The target is an AsnC family transcriptional regulator from Hyphomicrobiales.

Target sequence: MVSDLELRILRKLQADGRMTNAALAEAVNLSAASCHRYKQKLLQDGLISSIRAHVRPEAVHLSTLVMVGVVLDQSTQESLSEFEKAICCNELKGVLDCYLVSGEYDYILKIRVRDIEAFNRLHANHLIRLPRVSQLRTFFVLKAVRDNELLPF

Starting minibinder: SYSKEIQEKAIYYIDEFFKYLKELGAEIFPEKEGKTIYYVAHRKDPESGKEHTYILNVRKNDNGEYVEVIFDWLNGGFTDSDEAIDRLKKR

Predicted starting complex, target first:
């Protein structure tokens, strides 16, 4: 169960992951020692999953964003498990996210690659070979209007 | 100005998929339905015998601007383009 104090700490760190312990302690009305202990507990308990830089895709030549709807041949637990095992393979590095969804697709993939040629290779060599897949529908993202990962709490 | 950039991207995506379909050795069949053109292609993997159907969906608005570019892959072969297009619509 997350306390009100823990929520305040999480909000500050989400807004500024480089926030010093002293600045954070002052912002949430804790001693530096207490603030340090709360931060370490949040990391240890996994309430902070990671601290990372937000890298601009164009800076690392991954400007092509593609969304893919996946339809499996069967909606059984076995088919889902087989597909999920395969999609998590390291050879599929361009696949950033995979969501099991309700509706016309079984999964939605978020993919970043260098260009369409790289996507075509990923498609031909890996995506169409994924187990249980009957259809892939590819949506090329023309503009990322809002790409915000900040949680509203 | 960002509309021009979007059109350049759409044209680029369309060109790259035609190149991809031709590199696969697929025969492409255009099927017009209203303002949408479906480019249907079939391929049989010579080694596995697995059949693949590819459909590029392209739609223009009244100004001739591309407003829809969608690429579909379907596991299996179809006897004609209308059957393949119907499969997309029956999900």
């Amino acid at each position: 169960m997350v306390s009100d104090l823990e929520l305040r700490i999480l909000r500050k760190l989400q807004a500024d992951g480089r926030m010093t312990n002293a600045a954070l302690a002052e912002a949430v009305n804790l001693s530096a020692a207490s603030c340090h202990r709360y931060k370490q507990k949040l990391l240890q308990d996994g309430l902070i999953s990671s601290i990372r830089a937000h890298v601009r895709p164009e800076a690392v030549h991954l400007s092509t964003l593609v969304m893919v709807g996946v339809v499996l041949d069967q909606s059984t637990q076995e088919s889902l498990s087989e597909f999920e095992k395969a999609i998590c393979c390291n050879e599929l590095k361009g696949v950033l996210d995979c969501y099991l969804v309700s509706g016309e697709y079984d999964y939605i993939l978020k993919i970043r690659v260098r260009d369409i040629e790289a996507f075509n290779r990923l498609h031909a060599n890996h995506l169409i070979r994924l187990p249980r897949v009957s259809q892939l529908r590819t949506f090329f993202v023309l503009k990322a209007v809002r790409d915000n990962e900040l949680l509203p709490f | 100005s960002y509309s021009k950039e979007i059109q350049e991207k759409a044209i680029y995506y369309i060109d790259e998929f035609f190149k991809y379909l031709k590199e696969l050795g697929a025969e492409i069949f255009p099927e017009k339905e209203g303002k949408t053109i479906y480019y249907v292609a079939h391929r049989k993997d010579p080694e596995s015998g697995k059949e693949h159907t590819y459909i590029l969906n392209v739609r223009k608005n009244d100004n001739g601007e591309y407003v829809e570019v969608i690429f579909d892959w379907l596991n299996g072969g179809f006897t004609d383009s209308d059957e393949a297009i119907d499969r997309l619509k029956k999900r």

All structures and effects on binding described here come from computation, not from experiment.

The first mutant, D72N, alters a binder strand 4 aspartate that forms a salt bridge with target R137 and a hydrogen bond with Q135. It is predicted to bind just like the starting design, which remains the parent for the next swap. The asparagine hydrogen-bonds to R137 instead, suggesting that a neutral polar group can stand in for the charge.

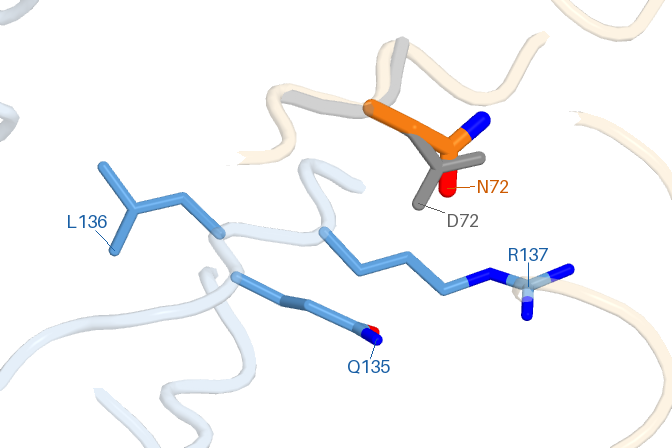
D72N with target Q135, L136 and R137, showing the old side chain in gray, the new one in orange and target residues in blue. These views use one predicted model apiece and draw its polar contacts as dashes; some don't hold up in repeat predictions, and the text doesn't count them.

A10L enlarges a helix 1 alanine that only grazes target L142. Carrying this swap, the binder is predicted to bind better than the parent, and A10L is kept. The leucine rests against L142, probably burying nonpolar surface that a methyl group cannot reach.

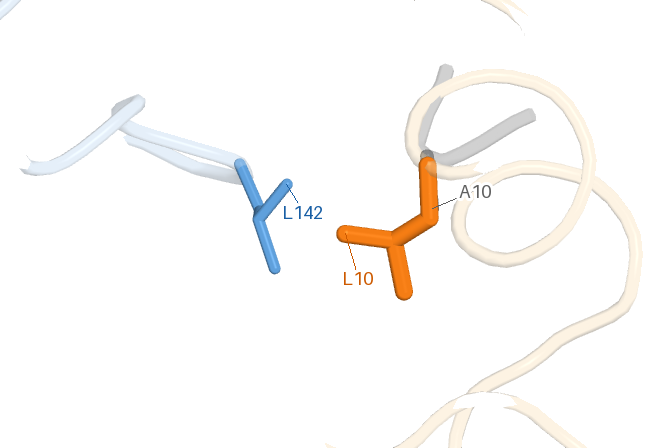
A10L beside target L142.

Y20Q/H52A replaces a helix 1 tyrosine that lies against target N120, H123 and A124, hydrogen-bonding to H123 and the A124 backbone, and a strand 3 histidine that skims target I128. Predicted binding deteriorates, and the parent stays. The glutamine reaches only N120, the alanine makes no lasting contact, and binder D45 and E47 lose their salt bridges to target R129. Loss of the tyrosine is a plausible cause, though the swaps are not separated.

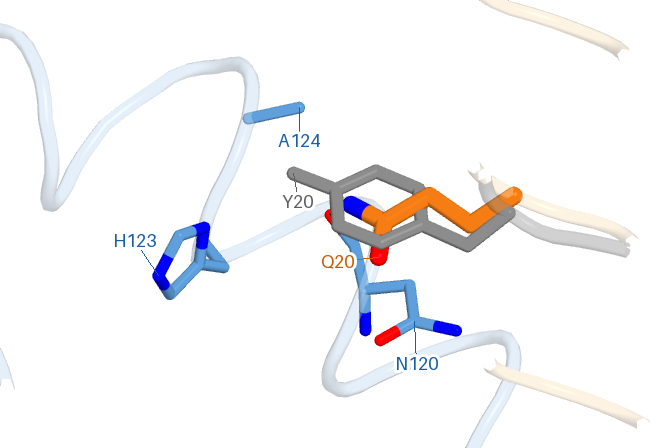
Y20Q with target N120, H123 and A124.

E16Y/L74I changes a helix 1 glutamate touching target I116 and a strand 4 leucine touching target Q135. This mutant is expected to bind much as the parent does and is not kept. Both contacts persist, and the tyrosine also reaches target E117, but binder Y13 loses touch with target L142. Gains and losses may cancel.

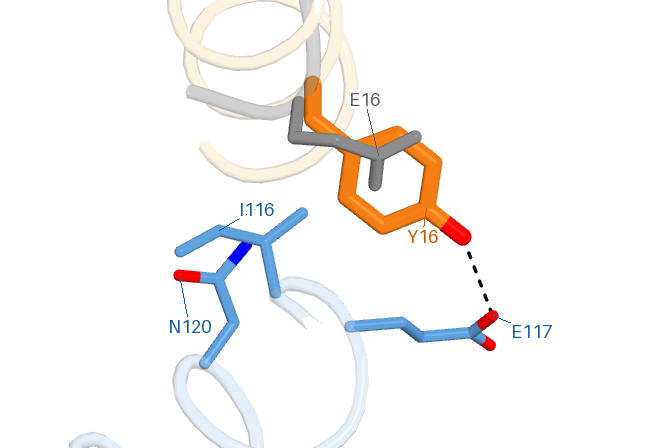
E16Y with target I116, E117 and N120.

F17G/R87H removes a helix 1 phenylalanine that has no stable target contact in the parent and replaces a helix 2 arginine that brushes target S134. With both swaps, the binder is predicted to bind better and becomes the parent. H87 hydrogen-bonds to target Q135, while binder D72 loses its bond to that residue. G17 makes no lasting contact, but nearby binder Y12 and Y13 gain hydrogen bonds to the backbone of target I116 and V141, respectively. The gain could reflect the histidine's bond, a resettling of helix 1, or both.

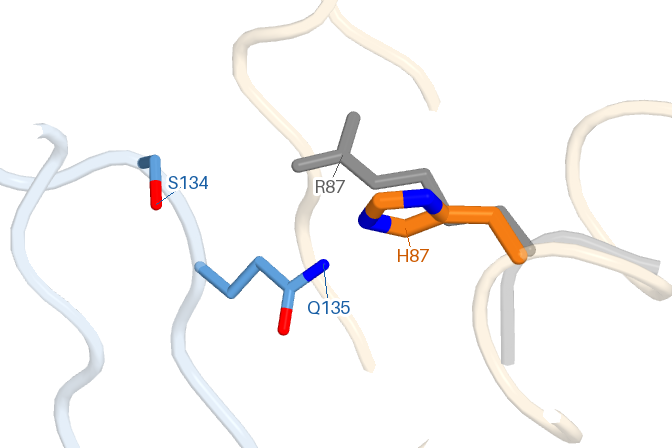
R87H with target S134 and Q135.

R91H changes the binder's terminal arginine, which contacts target V71 and E104 and hydrogen-bonds to Q135 and the E104 backbone. Computed binding holds steady, and the parent is retained. The histidine only grazes E104 and Q135, so the arginine's contacts appear to add little, perhaps because a chain end is mobile.

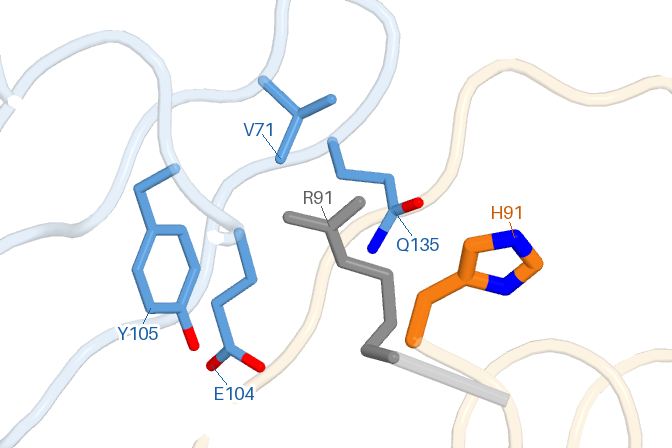
R91H with target V71, E104, Y105 and Q135.

W73Y alters a strand 4 tryptophan that sits among target H123, I128, V133, Q135 and L136 and pairs with the L136 backbone. The mutant is modelled to bind about as tightly as the parent and is set aside. Tyrosine gives up V133 and Q135 but keeps the other contacts and the backbone pairing, suggesting that a smaller aromatic ring covers what matters here.

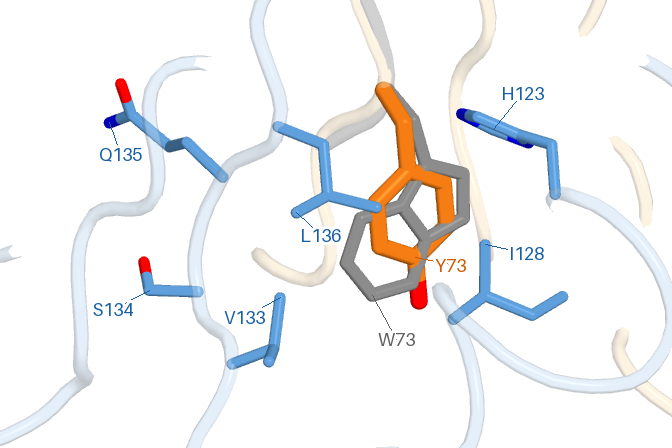
W73Y with target H123, I128, V133, S134, Q135 and L136.

Y12L/L88I replaces a helix 1 tyrosine that leans on target I116 and hydrogen-bonds to its backbone, along with a helix 2 leucine in marginal contact with target R137. Carrying the pair, the binder is predicted to bind like the parent, which stays. L12 has no persistent target contact, while the I88 backbone hydrogen-bonds to R137. Either the tyrosine is dispensable or new contacts offset its loss.

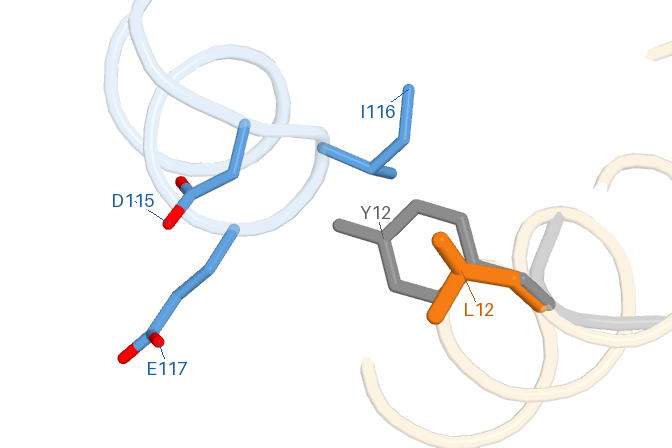
Y12L with target D115, I116 and E117.

Y20E changes only the binder tyrosine that spans target N120, H123 and A124. Predicted binding weakens relative to the parent, and the swap is dropped. Glutamate touches and hydrogen-bonds to N120 but leaves H123 and A124, and binder Y12, Y13 and E16 also lose hydrogen bonds to the target. Glutamine likewise reaches only N120, so the tyrosine's ring and hydroxyl seem to engage this target helix in a way that smaller polar side chains cannot.

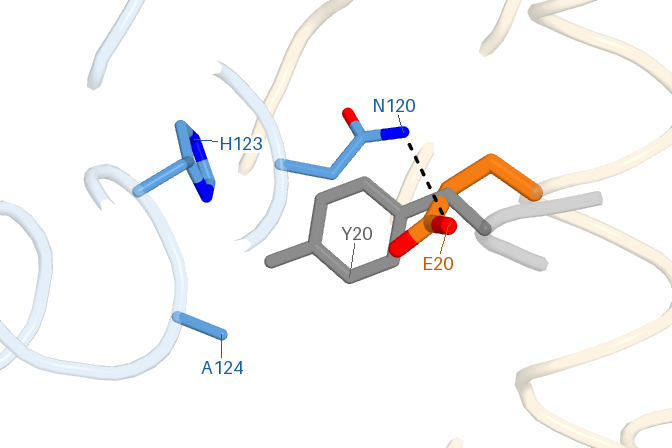
Y20E with target N120, H123 and A124.

E47I/W73Y replaces a binder loop glutamate salt-bridged to target R129 and repeats the swap of the tryptophan beside target H123, I128 and L136. The mutant is expected to bind just like the parent and is not carried forward. The isoleucine still touches R129, and the tyrosine behaves as before. Since W73Y alone is also neutral, this salt bridge appears dispensable.

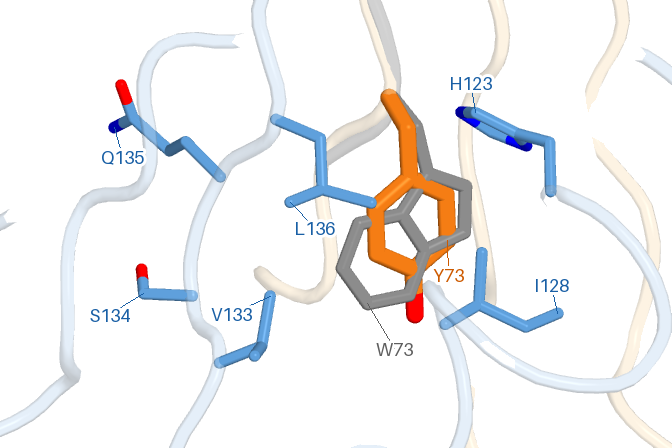
W73Y in the double mutant, with target H123, I128, V133, S134, Q135 and L136.

I6V shortens a helix 1 isoleucine that rests on target L142. With valine there, the binder is predicted to match the parent, which is retained. The L142 contact survives, so the missing methyl group probably contributes little.

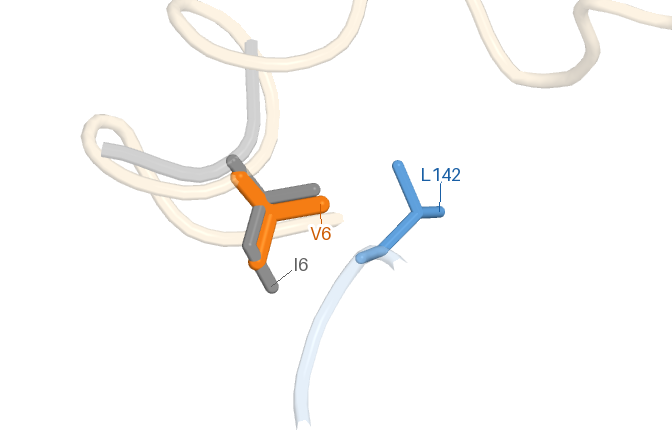
I6V beside target L142.

N57D/F71T changes a strand 3 asparagine that skims target R137 and a strand 4 phenylalanine that lies against target F140 and pairs with the T138 backbone. Computed binding deteriorates, and both swaps are discarded. D57 has no stable target contact, while T71 keeps the pairing, still touches F140 and adds a hydrogen bond to T138. That bond may be a poor exchange for an aromatic ring, although N57D could also contribute.

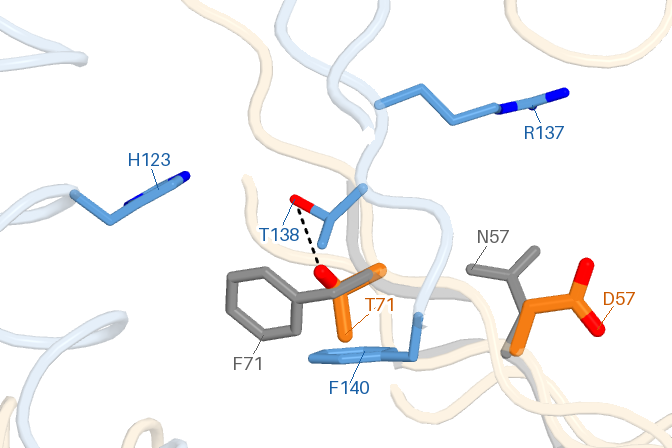
F71T and N57D with target H123, R137, T138 and F140.

K9W/F71E replaces the same phenylalanine next to target F140, plus a helix 1 lysine that contacts target L142 and hydrogen-bonds to its backbone. This mutant is predicted to bind more loosely, so the parent stays. W9 loses the hydrogen bond and scarcely meets L142, while E71 keeps the backbone pairing and the F140 contact. A carboxylate beside that nonpolar ring is probably unfavorable, but the loss of the lysine may matter too.

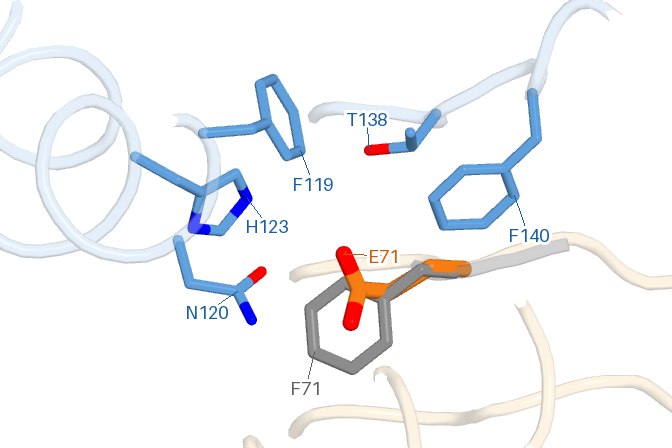
F71E with target F119, N120, H123, T138 and F140.

I6L moves the branch point of the binder side chain resting on target L142. Carrying it, the binder is modelled to bind like the parent, and the swap is not kept. The leucine only brushes L142, and binder Y2 loses its contact there. As with valine, the exact fit at this position seems unimportant.

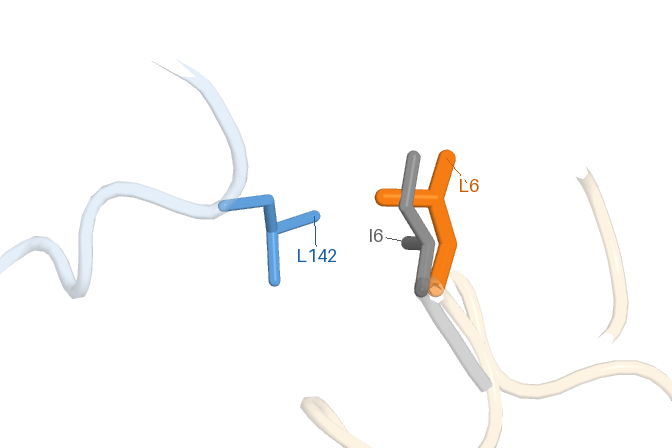
I6L beside target L142.

E16S/E47K replaces two binder glutamates: E16 touches target I116 and hydrogen-bonds through its backbone to N120, and E47 forms a salt bridge with target R129. Predicted binding holds steady, leaving the parent in place. The serine keeps the I116 contact and hydrogen-bonds to N120, while the lysine touches R129 without a salt bridge. Neither negative charge appears essential.

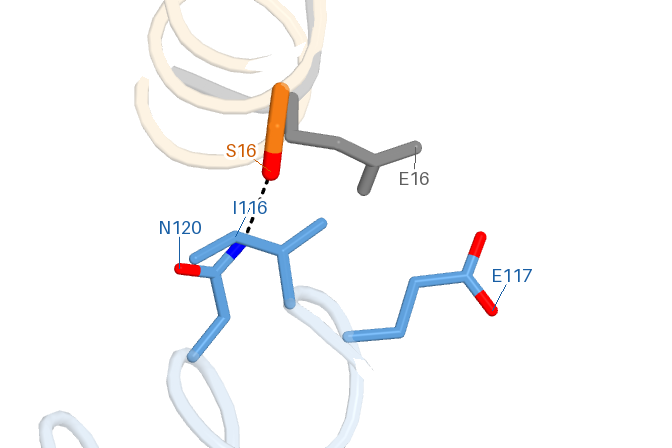
E16S with target I116, E117 and N120.

The best design overall carries A10L/F17G/R87H. It is predicted to bind far better than the starting design, and its interface is modelled with confidence.

Final sequence: SYSKEIQEKLIYYIDEGFKYLKELGAEIFPEKEGKTIYYVAHRKDPESGKEHTYILNVRKNDNGEYVEVIFDWLNGGFTDSDEAIDHLKKR

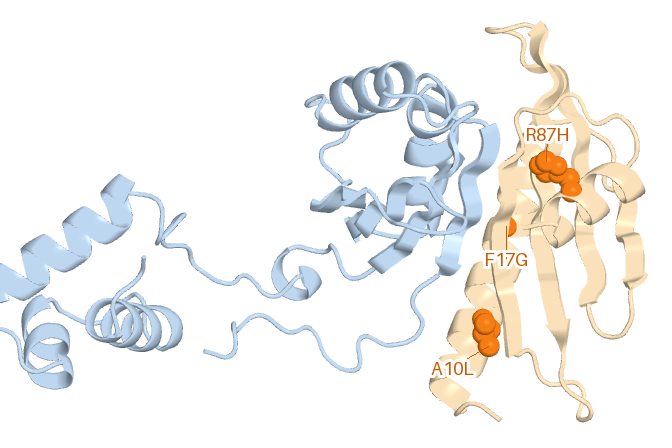
The final complex, with the target in pale blue, the binder in pale orange and side chains that differ from the start as orange spheres.

The predictions favor a binder that pairs its backbone at positions 71, 73 and 75 with target T138, L136 and S134, while helix 1 covers target I116, the N120 to A124 stretch and L142. On that frame they favor tyrosine at binder position 20 to reach target H123 and A124, and leucine rather than alanine at 10 against target L142. Position 73 suits either tryptophan or tyrosine. Phenylalanine at 71 beside target F140 also appears preferred, though the evidence comes from double mutants, and glycine at 17 and histidine at 87 are supported only as a pair.

Binder positions 6, 12, 16, 47, 72, 74, 88 and 91 tolerate the swaps tried, including those that remove a salt bridge. The predictions argue against trading the aromatic rings at 20 and 71 for smaller polar or acidic side chains, even when these offer a new hydrogen bond, and possibly against giving up the lysine at 9.